# Molecular recognition of an NlpC/P60 domain by a helical minibinder

A surface that mixes hydrocarbon side chains with histidines, aspartates and exposed backbone poses a double problem: a partner must cover the nonpolar parts while compensating the polar groups for the water they lose. Such a site on a bacterial NlpC/P60 domain-containing protein was the target for a 76-residue minibinder. All structures and binding effects described here were inferred by computation, and none was measured.

Target sequence: MKGLDCWGLTRLVLHHIYNLPLFTSFGHVRSEHKAEFTGAYSLLAEEFELCAVKPGAVICGFTGCNLVHMGVCVDVDGEIHVLHTCKKHGASFVRVSVFKRLFSEVKVYEYAG

Starting binder: DNAFLAYLIRRAVARAAKSKSDPLTRQERIAILVAVVNIFDPSVSEKDKAEYRKKLAELSKDSSEAGKFVTLLMNQ

This is the structural model for those sequences.
């Protein structure tokens, strides 16, 4: 397994934990690779629907109109956290409230197909 | 880097020792997935990777559901 970016982690969590299809890897979907991140966001727009925070949902952070980060909402001992990865420290958990404060806008999606 | 993560992995180890066929809980599967992902992440310190490897080695005993899941993820 190679090192994962935020979409890479997201797709594995959705598949192995929440039993969804293993969605397309865009190869080099990294938070700083705008074109590759556009592929992940297009998939979210086409096959997912906006929803409330809940386990198994994909949560996305925006700066302005640009998608800049994502993770999966998971239940951690009765409280919902965001499982995500970043350049400073691999995969980790952060409370949803903390995740929301990092970005100008946050949107949450669930698989609709 | 999370004490809860370490706790969940220890719980998965205990489950594997008790029964080879007991299914992992979702939280235990999440913890194992995080540990595997972090072993391959270049931003994770070698000290932390060594700890993850040590814990996962306890799970990689033959035929347990935990060991099968670790093997599956390592081959992703």
């Amino acid at each position: 397994m190679k090192g994962l970016d935020c979409w890479g982690l997201t797709r594995l969590v959705l598949h192995h934990i929440y039993n969804l299809p293993l969605f397309t890897s865009f190869g080099h979907v990294r938070s700083e690779h705008k074109a590759e991140f556009t592929g992940a966001y297009s998939l979210l727009a086409e096959e997912f629907e906006l929803c409330a925070v809940k386990p198994g949902a994909v949560i996305c952070g925006f700066t302005g109109c640009n998608l800049v980060h994502m993770g999966v909402c998971v239940d951690v001992d009765g409280e919902i956290h965001v499982l995500h990865t970043c350049k400073k420290h691999g995969a980790s958990f952060v409370r949803v409230s903390v995740f929301k404060r990092l970005f100008s806008e946050v949107k949450v999606y669930e698989y609709a197909g | 880097d999370n004490a809860f993560l370490a706790y969940l992995i220890r719980r998965a180890v205990a489950r594997a020792a008790k029964s080879k066929s007991d299914p992992l809980t979702r939280q235990e599967r999440i913890a194992i997935l995080v540990a595997v992902v972090n072993i391959f992440d270049p931003s994770v310190s070698e000290k932390d990777k060594a700890e993850y490897r040590k814990k996962l080695a306890e799970l990689s005993k033959d035929s347990s559901e935990a060991g099968k899941f670790v093997t599956l993820l390592m081959n992703q």

In the starting model, binder helix 2 lay across the site, with I30, L33, V34 and V37 against nonpolar target side chains. Binder helix 4 gathered around target H16, while F4 of helix 1 met target V76 and D77. A script chose the replacements, and each mutant was built from and compared with the current lead, the best design up to that point.

## R29->E and I30->R

The helix 2 pair R29->E and I30->R was strongly disfavored by the calculation and was discarded. Binder R29 had hydrogen-bonded to the backbone of target H16, and I30 had nestled against target I17, V74 and F93. The mutant could not be placed reliably on the target. Burying arginine's charge among nonpolar groups was a plausible cause, although a glutamate side chain at 29 would also be unable to donate a hydrogen bond.

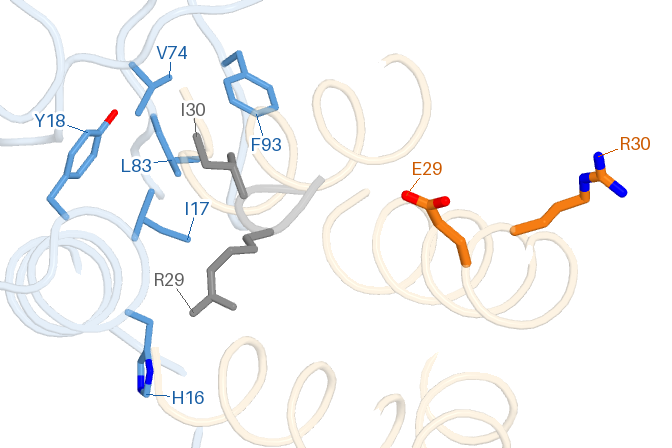
R29->E and I30->R laid onto the earlier pose near target H16, I17, V74 and F93, with old side chains gray, new ones orange and target residues blue. These views use one predicted model apiece and draw its polar contacts as dashes; the text goes by what most predictions agree on, which may be fewer bonds.

## N2->H and F40->H

The calculation favored N2->H with F40->H, and this mutant became the current lead. Binder position 2, in the N-terminal loop, had no lasting target contact in either form. In helix 2, H40 rested against target M1 as phenylalanine had, although the backbone hydrogen bond to target G3 was absent from this model. The contacts did not explain the gain.

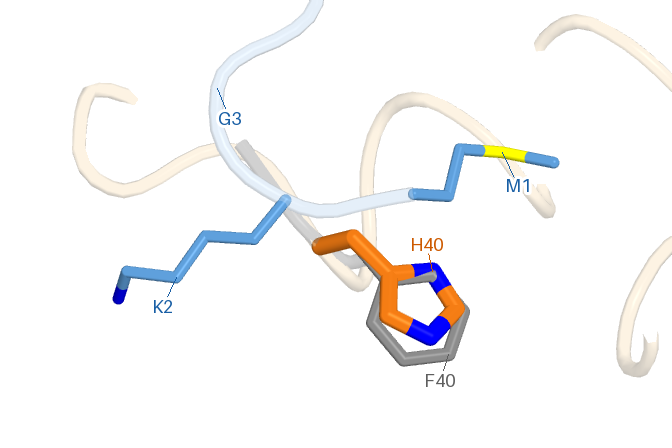
F40->H beside target M1, K2 and G3.

## F69->L and Q76->H

Together, F69->L and Q76->H were expected to reduce affinity sharply, so the current lead stood. In binder helix 4, F69 had leaned on target H16, a contact that leucine did not sustain. At the binder's C-terminus, H76 preserved the hydrogen bond to target H16 and lay against target H16 and L22 instead of M1. Loss of an aromatic partner for the target histidine may have mattered, but neither replacement was tested alone.

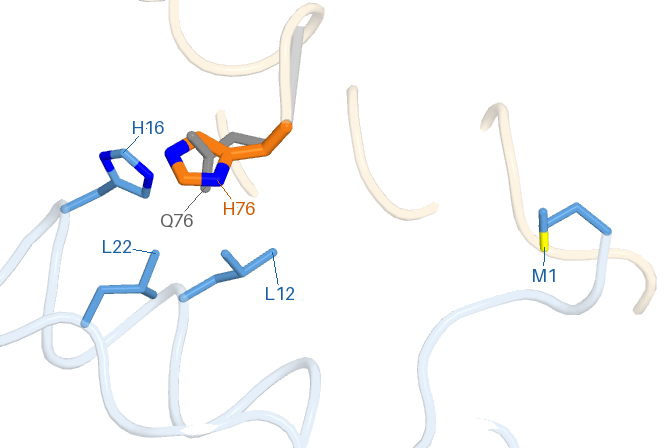
Q76->H among target M1, L12, H16 and L22.

## D1->Y and V37->I

The mutant carrying D1->Y and V37->I was heavily disfavored by the calculation and was dropped. Binder D1 had had no regular partner, whereas Y1 hydrogen-bonded to target H81 and lay against it and F93. In helix 2, I37 retained valine's contacts with target L4 and L9 and added A91. These additions left the result unexplained, showing that a more extensive interface need not be a more favorable one.

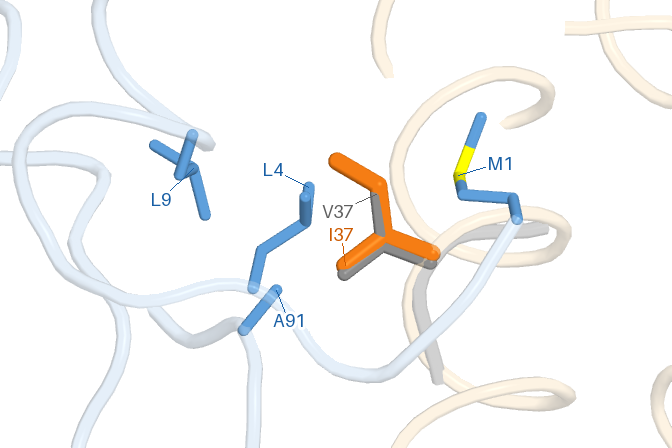
V37->I facing target M1, L4, L9 and A91.

## D1->I and H40->N

Predicted affinity was essentially unchanged by D1->I and H40->N, and neither was kept. Binder I1 found nonpolar partners in target V76 and F93. Meanwhile N40 gave up histidine's contact with target M1 and only grazed target K2 and G3. A gain at one position may have offset a loss at the other, or both may have mattered little.

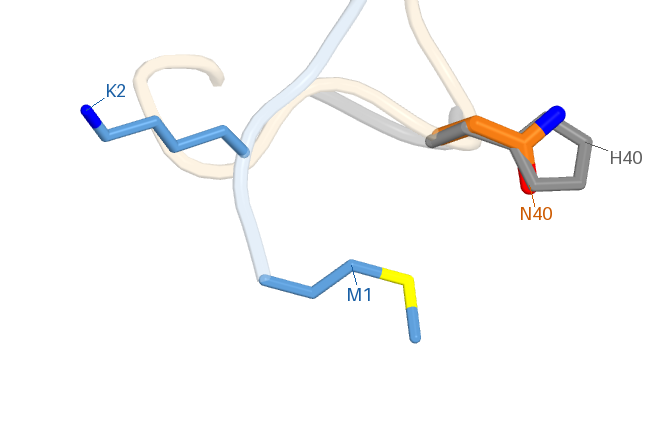
H40->N near target M1 and K2.

## F4->P and Q27->M

The calculation was indifferent to F4->P with Q27->M, leaving the current lead in place. Proline in binder helix 1 lost the contacts with target V76 and D77, while M27 in helix 2 exchanged a hydrogen bond to the target D75 backbone for contact with V76. Elsewhere, binder H2 reached target H81 and the F93 backbone, and binder L8 met F93. This suggested that neighboring residues could compensate for the missing ring.

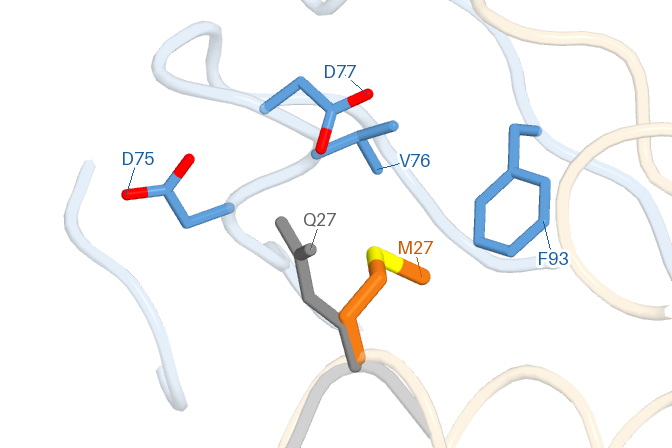
Q27->M beside target D75, V76, D77 and F93.

## H40->F and L72->H

Combining H40->F with L72->H was expected to reduce affinity, and the pair was rejected. Restored binder F40 lay against target M1 and recovered the backbone hydrogen bond to target G3. In helix 4, H72 merely brushed target H16, where leucine had made solid contact. A looser enclosure of H16 was one possible cause, but the mutant also undid part of an earlier favored pair.

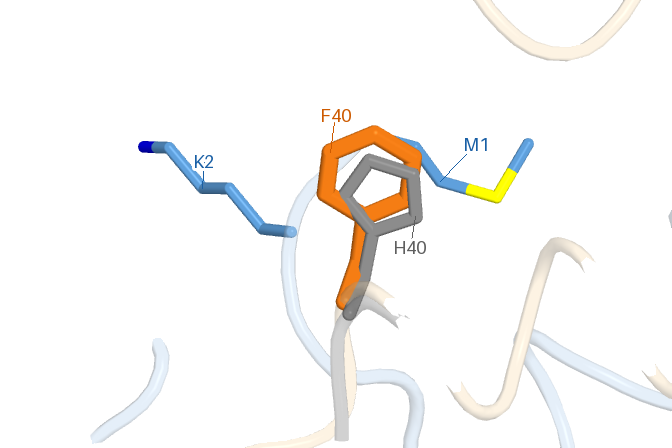
H40->F next to target M1 and K2.

## R29->L and L33->E

The calculation strongly disfavored R29->L with L33->E, and neither was carried forward. Binder L33 had occupied the middle of helix 2, facing the nonpolar side of the target helix bearing V13 and I17. No dependable bound arrangement emerged for the mutant. Glutamate there would probably shed water without finding a countercharge, while leucine at 29 could not reproduce arginine's hydrogen bond to the target H16 backbone.

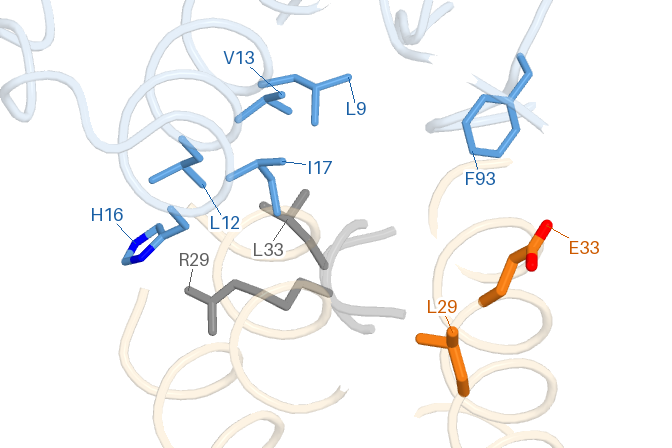
R29->L and L33->E superimposed on the earlier pose, with target L12, V13, H16 and I17.

## L33->D and L72->Y

A large loss of affinity was predicted for L33->D with L72->Y, so the current lead remained. The binder leucines had covered target L12, V13 and I17 from helix 2 and target H16 from helix 4. Without them, the model yielded no convincing complex. Aspartate, short and charged, seemed ill suited to the nonpolar patch, although the bulkier tyrosine could also have contributed.

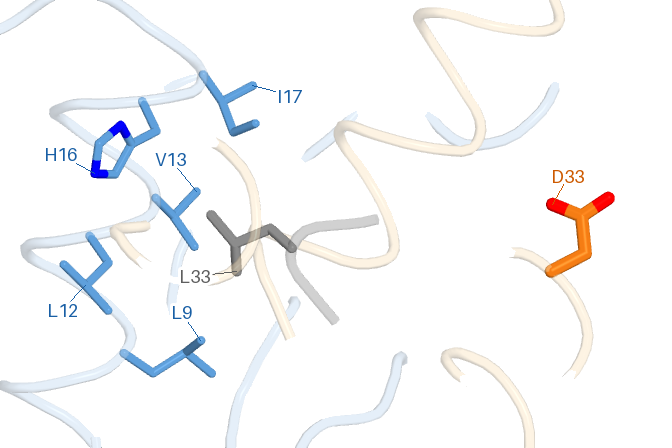
L33->D laid onto the earlier pose against target L9, L12, V13, H16 and I17.

## L33->E and H40->E

The pair L33->E and H40->E was severely disfavored by the calculation and was set aside. Both acids entered binder helix 2, replacing the leucine on the target's nonpolar helix face and the histidine on target M1, and the binding geometry became uncertain. An acid at 33 had now fared badly alongside three different replacements, which pointed to buried charge as the common difficulty without isolating it.

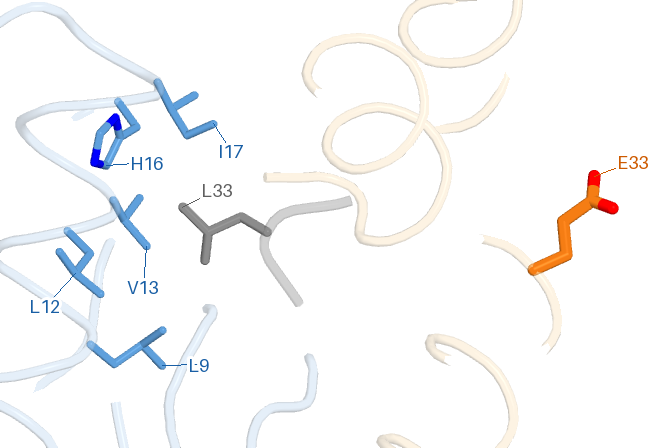
L33->E overlaid on the earlier pose beside target L9, L12, V13, H16 and I17.

## D1->S and N38->T

With D1->S and N38->T, affinity was expected to be enhanced, and the mutant became the current lead. Binder S1, like the aspartate before it, had no persistent partner. In helix 2, T38 lost asparagine's contact with target A91, including the hydrogen bond to its backbone. Binder V34 also withdrew from target A91, and binder V37 from target L9. These losses offered no explanation for the improvement.

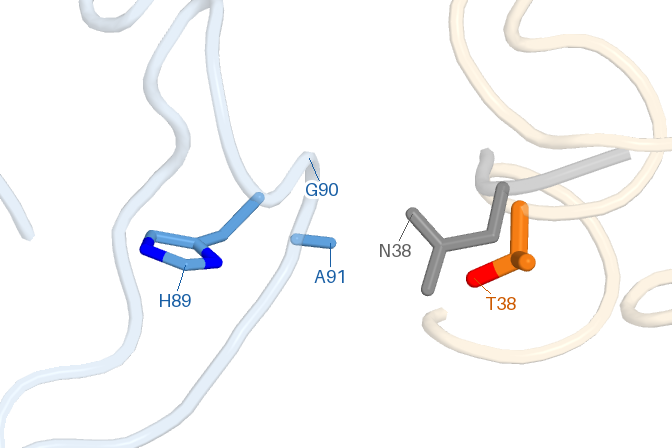
N38->T near target H89, G90 and A91.

## L5->E and V37->E

Introducing L5->E and V37->E made little difference to predicted affinity, and the current lead was retained. In binder helix 1, E5 kept leucine's contact with target F93, bonded to its backbone and reached S92. In helix 2, E37 left target L4 and only skimmed L9, L12 and A91. Other contacts shifted, with binder F4 gaining target F93 and binder H40 losing target M1. Position 37 thus appeared more tolerant of charge than position 33.

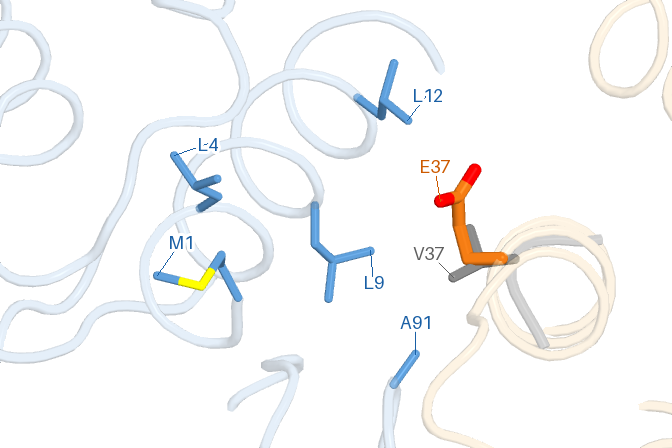
V37->E among target L4, L9, L12 and A91.

## L5->S and T38->N

The replacements L5->S and T38->N were favored by the calculation, and both entered the current lead. Restored binder N38 again touched target A91 and hydrogen-bonded to its backbone. The small S5 made only glancing contact with target A91 and F93, while binder F4 moved from target D77 to H81 and F93. Binder H2 gained a hydrogen bond to the target H89 backbone, and Q27 lost its bond to target D75.

Serine may have made room for helix 1 to settle differently. Since favored mutants had both removed and restored N38, its hydrogen bond could not be given the credit.

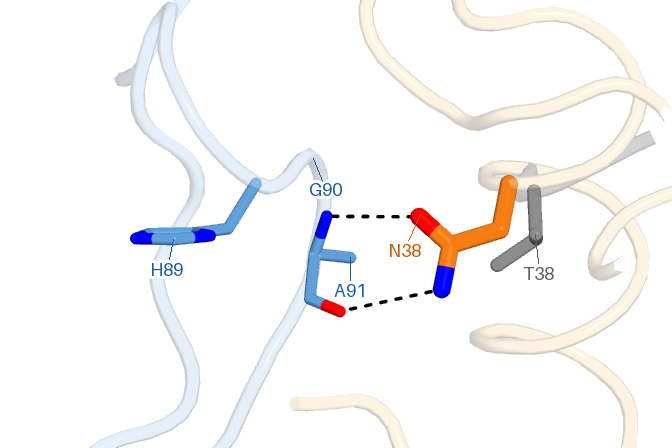
T38->N beside target H89, G90 and A91.

## F4->L and Q27->K

The pair F4->L and Q27->K was neutral in the calculation and was not adopted. Leucine at binder position 4 covered target V76, H81 and F93 just as phenylalanine had, suggesting that aromaticity was dispensable there. Binder K27 formed a salt bridge with target D77, in place of glutamine's hydrogen bonds to that residue and its contact with V76. One polar arrangement apparently served about as well as the other.

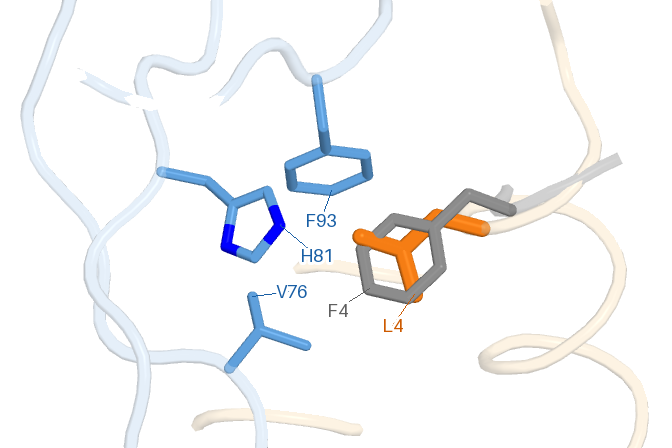
F4->L against target V76, H81 and F93.

## L33->V and N38->D

Making L33->V and N38->D in helix 2 was expected to reduce affinity greatly, and the mutant was discarded. Binder L33 had sat firmly on target V13 and I17, which the shorter valine scarcely reached. D38 kept the contact and backbone hydrogen bond with target A91, but binder Y7 lost its bond to target D77, and Q76 no longer lay against target H16. An underfilled nonpolar patch was a reasonable explanation, as was the cost of desolvating the new aspartate.

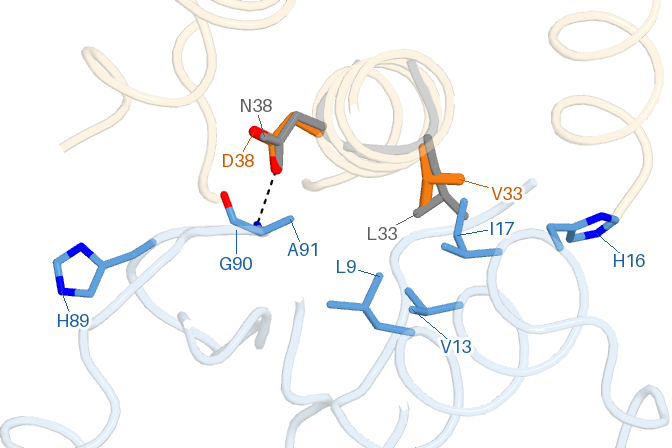
L33->V and N38->D with target V13, I17, G90 and A91.

## R26->W and Q27->Y

The calculation disfavored R26->W with Q27->Y, and the current lead stood. Early in binder helix 2, W26 retained arginine's contacts with target I17 and Y18 and added a hydrogen bond to the target D75 backbone. Y27, however, lost glutamine's hold on target V76 and D77, and binder L8 also left V76. Those losses may have outweighed anything the tryptophan supplied.

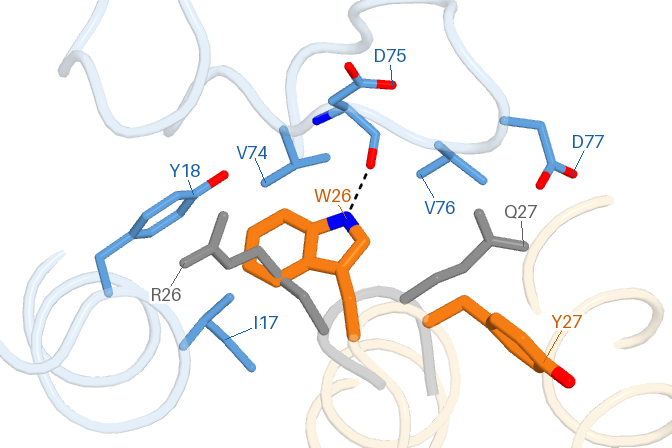
R26->W and Q27->Y near target I17, Y18, D75, V76 and D77.

## L8->K and N38->F

For L8->K with N38->F, the expected reduction in affinity was large, and neither was kept. In binder helix 1, K8 traded leucine's contacts with target V76 and F93 for a salt bridge to D77. Binder F4, Y7 and Q27 also lost contacts in that region. F38 still touched target A91 but lacked the hydrogen bond. The ion pair probably repaid the lost packing poorly, although the bulk of F38 could also have been responsible.

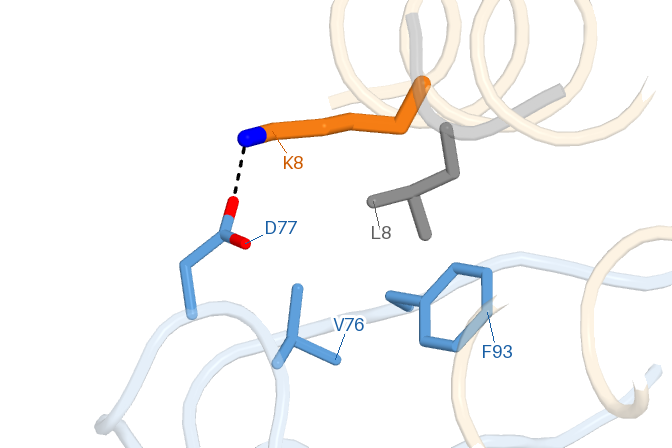
L8->K beside target V76, D77 and F93.

## H2->N and S5->G

The replacements H2->N and S5->G left predicted affinity about where it was and were not retained. Binder N2 lacked histidine's hydrogen bond to the target H89 backbone, making only faint contact with H89 and S92. G5, like serine, hardly met target F93. Binder Y7 also lost its bond to target D77, so these peripheral hydrogen bonds seemed to contribute little.

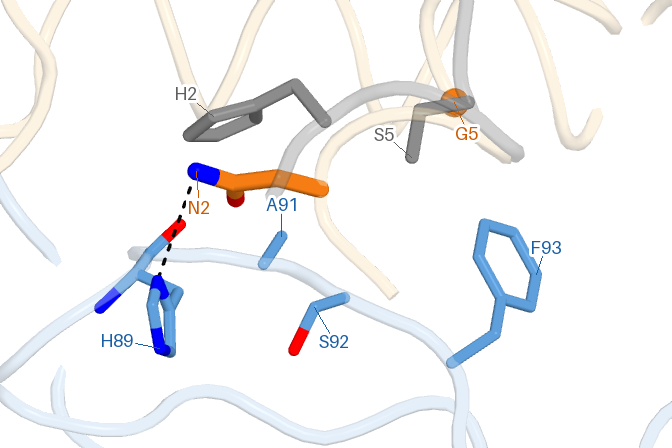
H2->N and S5->G near target H89, A91, S92 and F93.

## The resulting design

The best design overall came from the L5->S and T38->N mutant. It differed from the start by D1->S, N2->H, L5->S and F40->H, and the calculation strongly favored it over that sequence. Its interface was predicted with confidence, and in this model H40 did form the backbone hydrogen bond to target G3.

Final binder: SHAFSAYLIRRAVARAAKSKSDPLTRQERIAILVAVVNIHDPSVSEKDKAEYRKKLAELSKDSSEAGKFVTLLMNQ

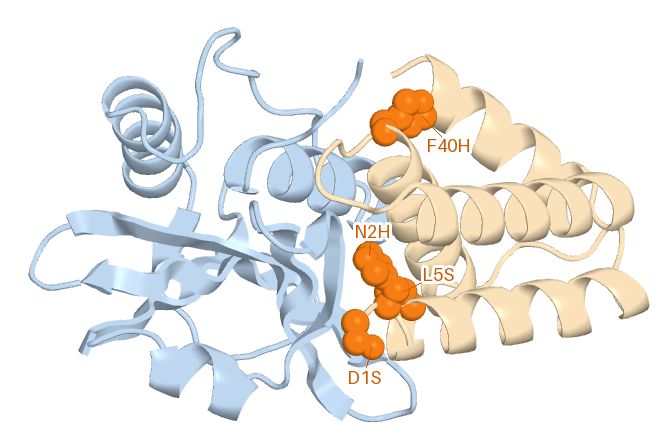
The whole final complex, with the target pale blue, the binder pale orange and side chains that differ from the start as orange spheres.

## What this target wants from a binder

The predictions favored a nonpolar center on binder helix 2, with I30, L33 and V34 covering target V13, I17, V74, L83 and F93. They also favored keeping aromatic F69 and aliphatic L72 around target H16, and hydrophobic L8 on target V76 and F93. Around this core, the preferred design placed hydrogen-bonding side chains at binder positions 27, 29 and 38, facing target D77 and the backbone of H16 and A91. It carried a small residue at 5 and histidine at 40, though positions 1, 2, 4, 5 and 40 all accepted some variation.

Because replacements came in pairs, the lessons for single positions remained inferences. The predictions argued most consistently against an acid at 33. They also went against mutants with charge at 8 or 30, a shortened side chain at 33, or weaker contact with target H16 from 69 and 72. Preserving the existing nonpolar fit appeared to count for more than adding a hydrogen bond or salt bridge at its edge.